The target is FOG: LysM repeat, from Eubacteriales, possibly a single domain of that protein.

Target sequence: MDYVIQAGDTLSIIAARFGTTVEDIIRANPILQTQAFIFPGQIIHIPLPGKAPIPRAALYIVQPGETLNSIALKFNVQYGSLLQANPQIGDPNLIYPGQIIAIPLPLGTVTPAPDPVPFPPLDPFLK

Starting minibinder: SRRERLIDRHVRKAADFLGVDEERARELMEELYDIMGPEEFSGISFIPREDLSPEEKYRLFMRMLEELRRRKRRRRR

Predicted starting complex, target first:
Amino acid sequence: MDYVIQAGDTLSIIAARFGTTVEDIIRANPILQTQAFIFPGQIIHIPLPGKAPIPRAALYIVQPGETLNSIALKFNVQYGSLLQANPQIGDPNLIYPGQIIAIPLPLGTVTPAPDPVPFPPLDPFLK
Amino acid sequence: SRRERLIDRHVRKAADFLGVDEERARELMEELYDIMGPEEFSGISFIPREDLSPEEKYRLFMRMLEELRRRKRRRRR
Repeated sequence: MDYVIQAGDTLSIIAARFGTTVEDIIRANPILQTQAFIFPGQIIHIPLPGKAPIPRAALYIVQPGETLNSIALKFNVQYGSLLQANPQIGDPNLIYPGQIIAIPLPLGTVTPAPDPVPFPPLDPFLK
Repeated sequence: SRRERLIDRHVRKAADFLGVDEERARELMEELYDIMGPEEFSGISFIPREDLSPEEKYRLFMRMLEELRRRKRRRRR
């Protein structure tokens, strides 16, 4: 499960919230081995103990004008797979800008998530 | 000021993380604040790396700071 860092988060807080460890979070996110700090808006993967392995998925912040179909095309993933990764979406036509959705990334087809910068751009919607 | 309060909140943690005195940590936090702005800066959190020495953490921080400087220059206005 991927998670968007919020203001006030630390890896310790996130680890406690999701029932995992800081070490497991770092292991699941090799880019954190090259960073000194995390920041709001950064996307990290949360390994969930006791659950079936979740396929690699990135959390994505819905942009203005996007639909689940356009997002599926953008990331070259099946629409049905996108829906299955997001059981919290009750109506696929009612997504909104700033909503966080999971993008299932199939093994062997690593489409780059939005540019993996040291800090993702802040979501303007949060303002 | 808000700038001073936000920087003060991070100086002790930065000094401890980087293995430097508080004056040096303040210099680094002031620069980071100026690059990131108050909203992003207020929410940073150092990654605990018990496998790294303070010197290694310092190098990671400086490398990340240089990358941020480089990216700000490309998006400067």

All structures and effects described here are computed predictions, assessed at the binding interface rather than measured.

The first round mutates the binder's Ile47 to Tyr and Pro48 to Val. Once both are in the sequence, predicted affinity is much lower. In the starting design, loop residue Ile47 nestles among the target's Leu11, Ile26, Leu32 and Gln35 through Ile38, forming a backbone hydrogen bond with Ala36, while Pro48 rests on the target's Leu11 and Val22. The mutant cannot be placed reliably. Tyrosine may be too large for this mostly hydrophobic pocket, or the loop may need proline's rigidity. The starting design remains the reference, the best so far.

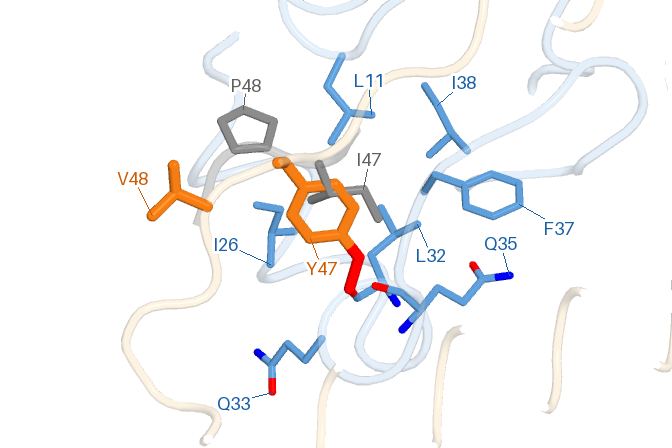
Ile47 to Tyr and Pro48 to Val near target Leu11, Ile26 and Phe37, with old side chains gray, new ones orange and target residues blue. Throughout, dashed lines are the polar contacts of just the one model drawn; the text counts only contacts that most of the models share.

Next come Glu40 to Ser and Gly43 to Ala in the binder's third helix. Compared with the reference, they produce looser predicted binding. Position 40 only grazes the target's Pro40 either way. Alanine's methyl group turns glycine's faint contacts into packing against the target's Ala7 and Pro40, and binder Arg71 picks up target Phe119. These gains do not explain the decline, and the pair is dropped.

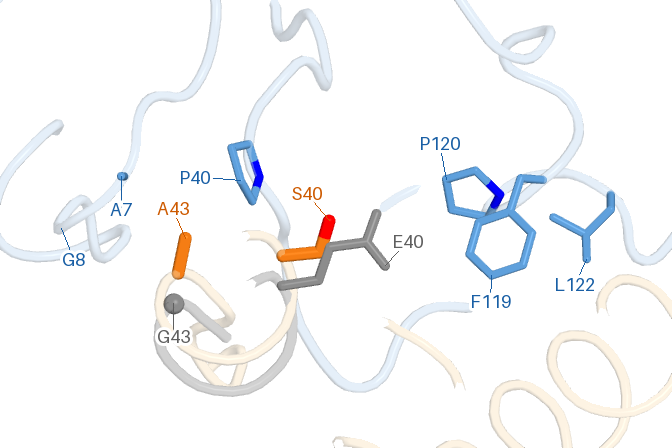
Gly43 to Ala and Glu40 to Ser near target Ala7, Pro40 and Phe119.

Assuming the binder acquires Ser45 to Ala and Met64 to Ile, the complex is expected to be less stable. Loop residue Ser45 lies against the target's Thr10 and Ile38, pairing backbones with the latter, and Met64 in the fourth helix covers the target's Gln35, Ala36, Phe37 and Phe39. No dependable pose emerges for the mutant, so any cost of losing the hydroxyl or branching position 64 is speculation. The reference stands.

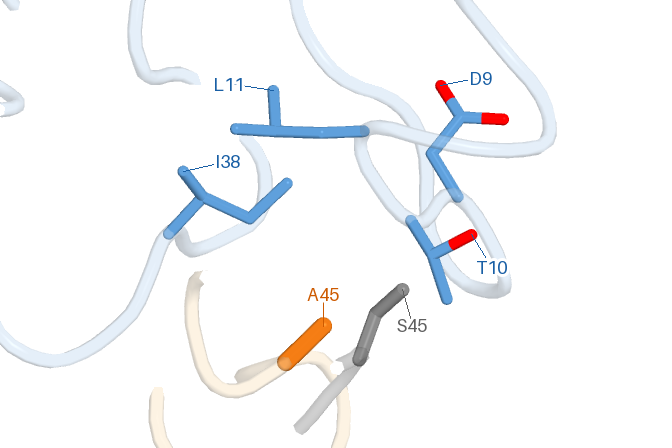
Ser45 to Ala beside target Thr10 and Ile38.

Round four brings Arg9 to Met and Arg49 to His, and predicted affinity improves. Position 9, in the first helix, has no lasting target contact in either form. In the binder's loop, Arg49 hydrogen bonds to the backbone of target Gln33, whereas histidine packs against that residue and bonds to the backbone of Gln35. A compact ring offering both surface and a polar group plausibly suits this spot, although the pose shifts and neither mutation is tested alone. This design becomes the reference.

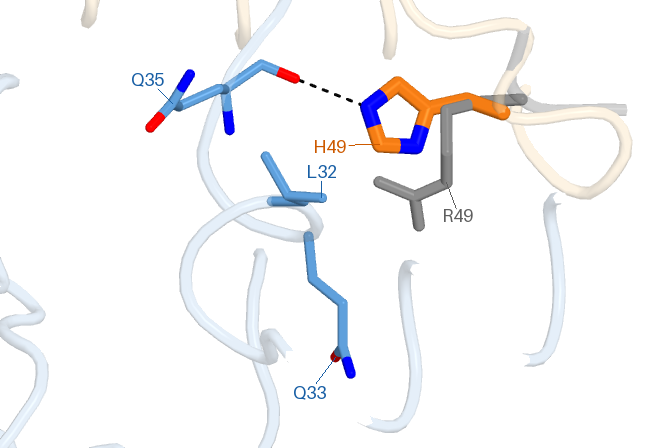
Arg49 to His near target Leu32, Gln33 and Gln35, with the old binder overlaid on the new pose.

Once Phe17 to Tyr and Met64 to Gln are in the sequence, predicted affinity is higher. Phe17, in the first helix, simply touches the target's Ala36, and tyrosine adds a hydrogen bond to that residue's backbone. Gln64 retains methionine's packing on the target's Gln35 and Phe37 and bonds to the backbone of Ala36 and Phe37. Both mutations add a polar group with little change in size, probably satisfying target backbone that would otherwise be buried without a partner. Binder Phe46 loses touch with target Phe37, but the pair is carried forward.

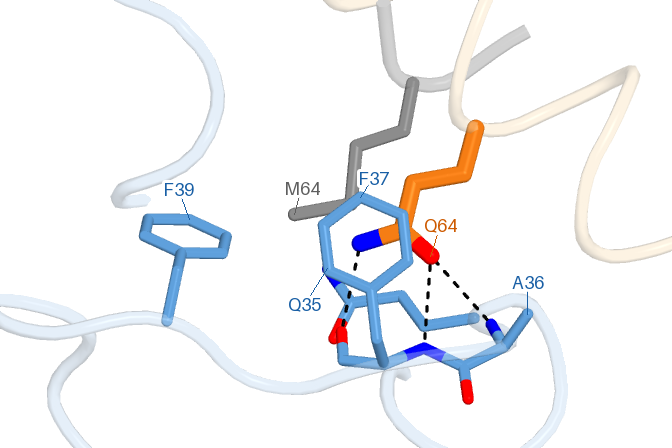
Met64 to Gln beside target Gln35, Ala36, Phe37 and Phe39.

Pro48 to Tyr and Leu52 to Pro in the binder's loop produce far looser predicted binding than the reference. Pro48 sits on the target's Val22 and Leu52 on its Phe119, and neither replacement holds a contact. A new hydrogen bond from binder Arg71 to the backbone of target Gln88 does not compensate. Because proline restricts the backbone, removing one and adding another may reshape the loop. Both mutations are discarded.

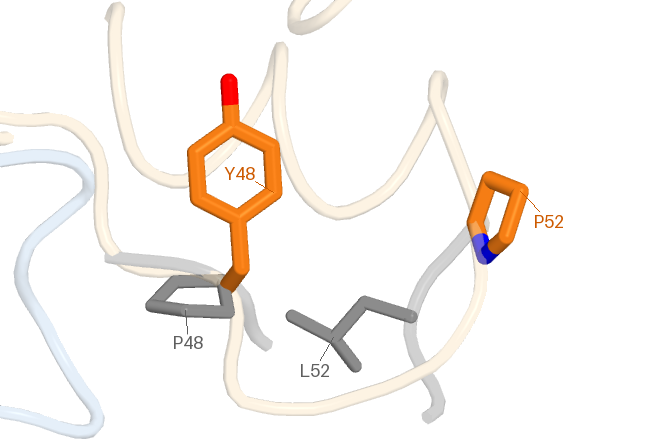
Leu52 to Pro and Pro48 to Tyr, with the old binder overlaid on the new pose and no target residue close enough to show.

If the binder acquires Ile35 to Val and Glu67 to Arg, the complex is predicted to be more stable. Position 35, in the second helix, stays clear of the target. Glu67, in the fourth, only brushes the target's Gln88, Tyr96 and Gln99, while arginine bonds to the backbone of Thr34, a natural role for a long hydrogen bond donor. The pose shifts: binder Phe46 regains target Phe37, and binder Leu52, Arg63 and Arg70 release target Phe119, Ile100 and Tyr96, respectively. Those outlying contacts appear dispensable. The pair enters the reference together.

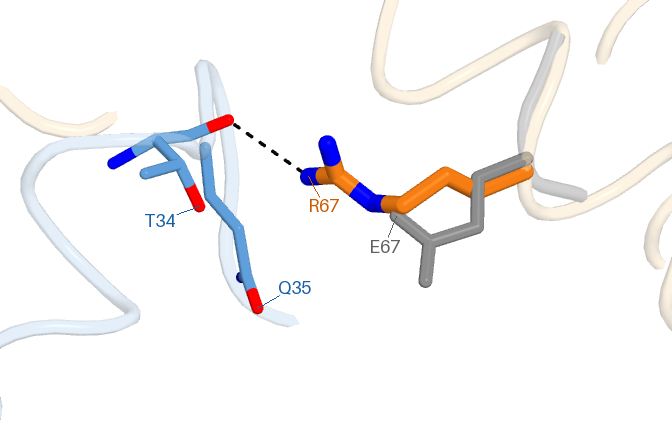
Glu67 to Arg near target Thr34 and Gln35, with the old binder overlaid on the new pose.

With Glu40 to Asp and Ser45 to Val, predicted affinity worsens sharply. Binder Glu40 by now packs against target Phe39, which the shorter aspartate scarcely reaches. Val45 keeps serine's contacts, yet the binder's Phe46, Ile47 and Pro48 lose the target's Phe37, Ile26 and Val22, respectively. A branched side chain may unseat the neighboring loop even while its own contacts survive. The reference is unchanged.

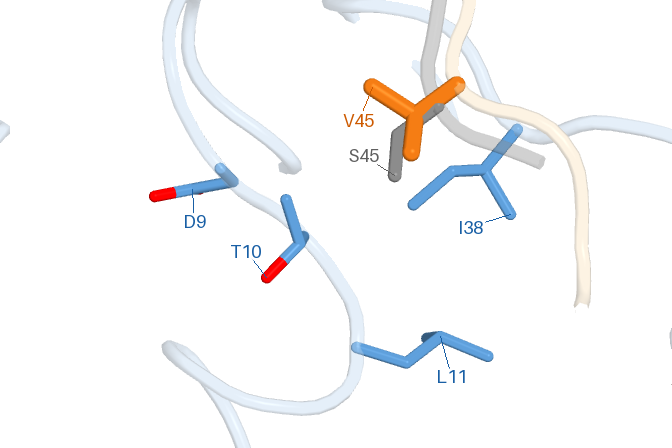
Ser45 to Val beside target Thr10 and Ile38.

Once Gln64 to Tyr and Arg71 to Ile are in the fourth helix, predicted affinity is much lower. Tyrosine packs on the target's Gln35, Ala36 and Phe37 and hydrogen bonds to Gln35, but gives up glutamine's bonds to the target backbone. Ile71 loses arginine's faint touch on target Phe39. Binder Ile47 also leaves target Ile26, and binder Arg67 releases target Thr34, suggesting that the ring crowds the interface. Neither mutation is kept.

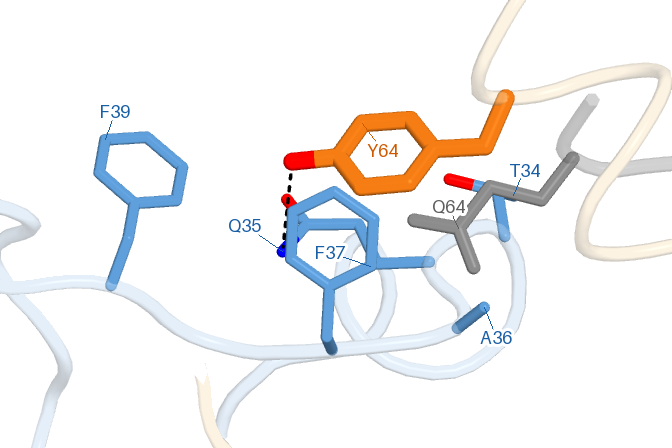
Gln64 to Tyr beside target Gln35, Ala36 and Phe37.

Arg67 to Lys and Arg71 to Glu, compared with the reference, produce much looser predicted binding. Lysine preserves the charge at 67 but loses the bond to target Thr34, merely skimming Ile31. Glu71 finds no stable partner, and binder Glu40 comes off target Phe39. Arginine's reach and broad donor group may matter more than charge alone, though the charge reversal at 71 could also contribute. Both arginines stay.

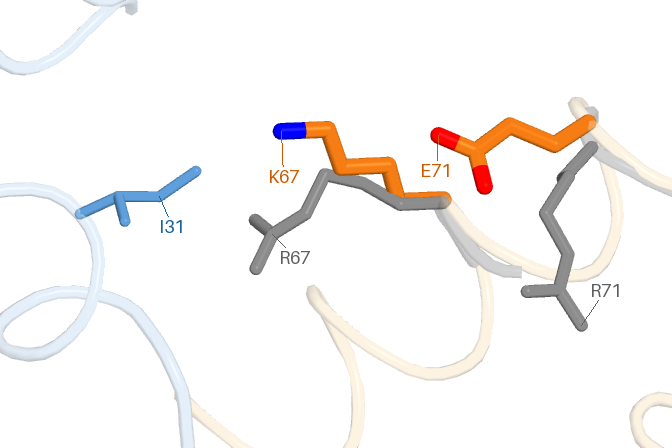
Arg67 to Lys and Arg71 to Glu near target Ile31, with the old binder overlaid on the new pose.

Assuming the binder acquires Arg5 to Ile and Met36 to Leu, the complex is expected to be far less stable. Position 5, in the first helix, makes no persistent target contact before or after. Met36, in the second, packs on the target's Phe37 and Phe39, while leucine only just reaches Phe37. Methionine's longer, flexible chain probably fits these rings better. The reference holds.

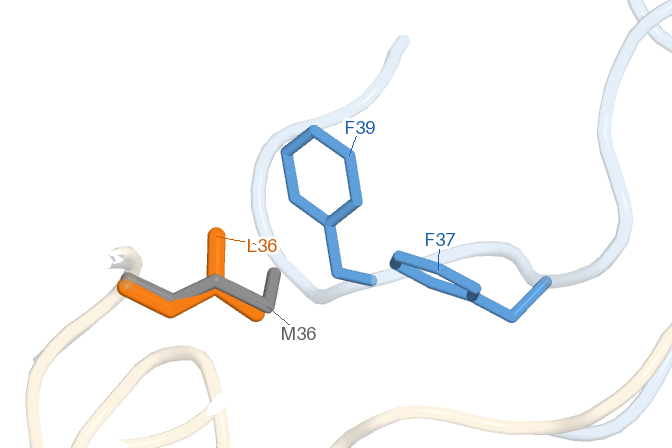
Met36 to Leu near target Phe37 and Phe39.

Round twelve pairs Arg2 to His with Glu40 to Asp, and predicted affinity worsens. Position 2, in the first helix, remains away from the target. As in round eight, aspartate loses its hold on target Phe39 and binder Phe46 leaves target Phe37. The decline is smaller here, hinting that Val45 adds a cost of its own in that earlier round. This pair is also set aside.

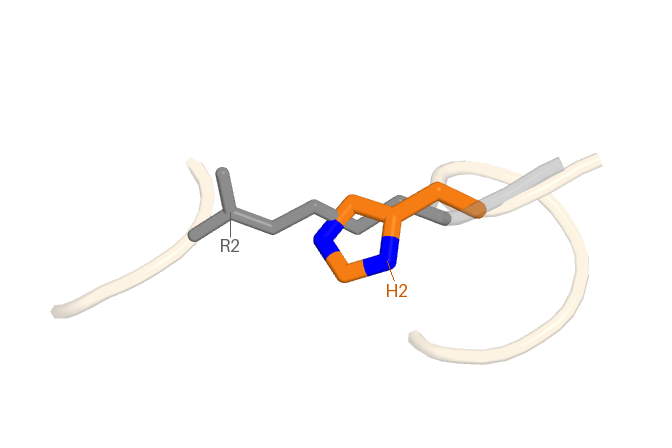
Arg2 to His, with the old binder overlaid on the new pose and no target residue close enough to show.

Once Ser45 to Thr and Leu60 to Tyr are in the sequence, predicted affinity is much lower. Threonine keeps the backbone pairing with target Ile38 and bonds to the backbone of Asp9, but no longer packs on Ile38. Leu60, in the fourth helix, spans the target's Thr34, Gln35 and Ala36, whereas tyrosine meets only Thr34. Binder Pro48 and Arg67 lose target Val22 and Thr34, respectively. Extra bulk at either site may prevent close seating, and the reference is retained.

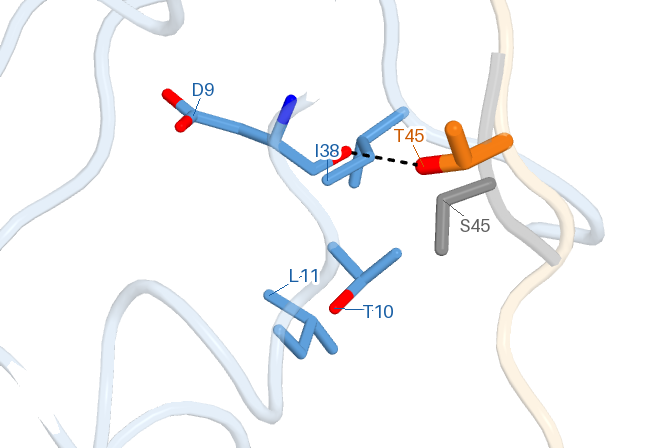
Ser45 to Thr beside target Asp9, Thr10 and Ile38.

Glu40 to Arg and Gln64 to Phe in the binder produce far looser predicted binding than the reference. Arginine only skims the target's Phe39, Pro40 and Phe119. Phenylalanine still packs on the target's Gln35 and Phe37, but its side chain cannot supply glutamine's hydrogen bonds. The pose moves, binder Phe46 and Leu68 leave target Phe37, and binder Ile47 leaves target Ile26. As with tyrosine, a ring at 64 seems a poor fit. The mutations are dropped.

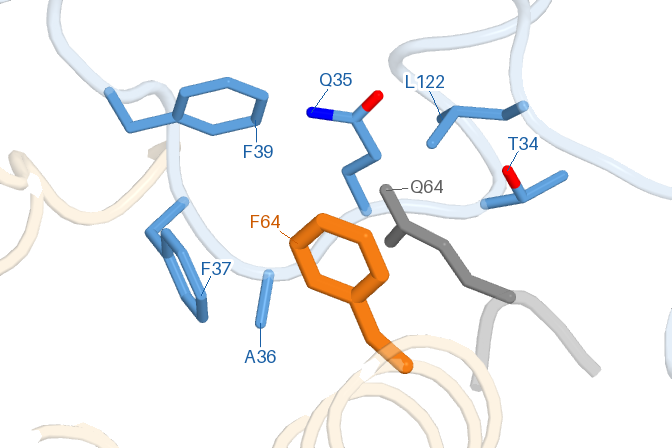
Gln64 to Phe beside target Gln35, Ala36 and Phe37.

If the binder acquires Met36 to Leu and Leu68 to Ile, the complex is predicted to be much less stable. Ile68, in the fourth helix, preserves leucine's contact with target Phe37. Leu36 again loses target Phe39 and only grazes Phe37, while binder Glu40 and Phe46 slip off target Phe39 and Phe37, respectively. The repeat strengthens the case for methionine without isolating it. The reference stays.

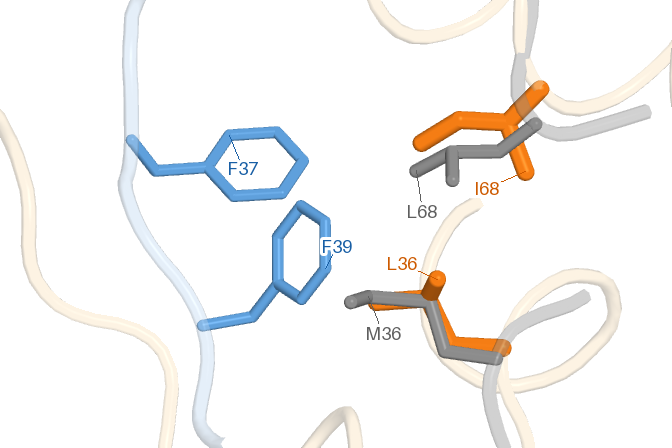
Met36 to Leu and Leu68 to Ile near target Phe37 and Phe39.

Round sixteen introduces Ile44 to Thr and Arg67 to Glu, and predicted affinity worsens greatly. Loop residue Thr44 still touches target Phe37, with less hydrophobic surface to offer. Glutamate, normally unable to donate a hydrogen bond, loses arginine's link to target Thr34. In the shifted pose, binder Ser45 gains a bond to the backbone of target Asp9 but stops packing on Ile38, and binder Glu40 and Phe46 lose their aromatic partners. The pair is not kept.

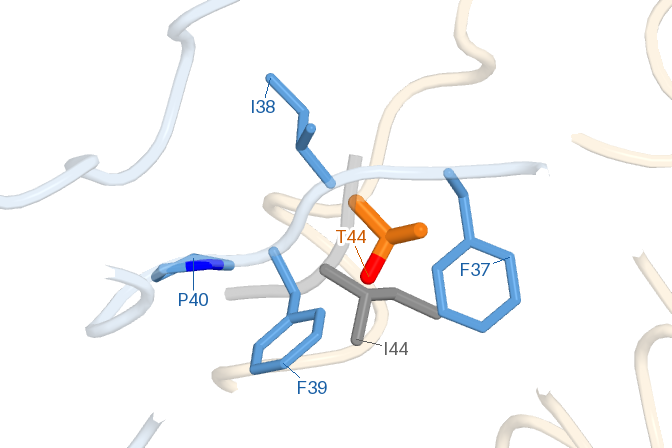
Ile44 to Thr near target Phe37, Ile38 and Phe39.

The best design overall is the reference from round seven, carrying Arg9 to Met, Phe17 to Tyr, Ile35 to Val, Arg49 to His, Met64 to Gln and Glu67 to Arg. Its interface is modelled with confidence, and its predicted binding is far stronger than that of the starting design.

Final sequence: SRRERLIDMHVRKAADYLGVDEERARELMEELYDVMGPEEFSGISFIPHEDLSPEEKYRLFMRQLERLRRRKRRRRR

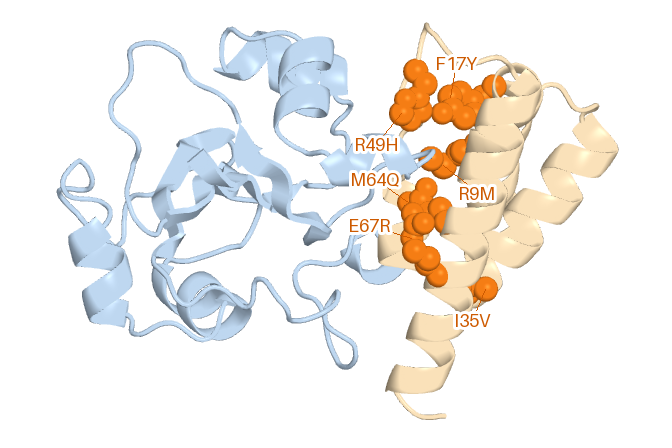
The final complex, with the target pale blue, the binder pale orange and side chains that differ from the start as orange spheres.

For this target, the predictions favor a binder that surrounds its Phe37 with hydrophobic side chains, here Leu32, Met36, Ile44, Phe46, Phe61 and Leu68, with Met36 and Glu40 long enough to reach target Phe39. They favor a closely seated loop: a small serine at 45 pairing backbones with target Ile38, isoleucine at 47 filling the pocket by target Leu11 and Ile26, and proline at 48 against target Val22. Along the target's stretch from Leu32 to Phe37, they favor Leu60 for packing and side chains that hydrogen bond to the backbone, supplied by the binder's Tyr17, His49, Gln64 and Arg67.

The predictions argue against aromatic rings at binder positions 47, 48, 60 and 64, branching at 45, shorter side chains at 36 and 40, and lysine or glutamate at 67. Since every round changes a pair of residues, each of these preferences is an inference, best supported where a pattern recurs.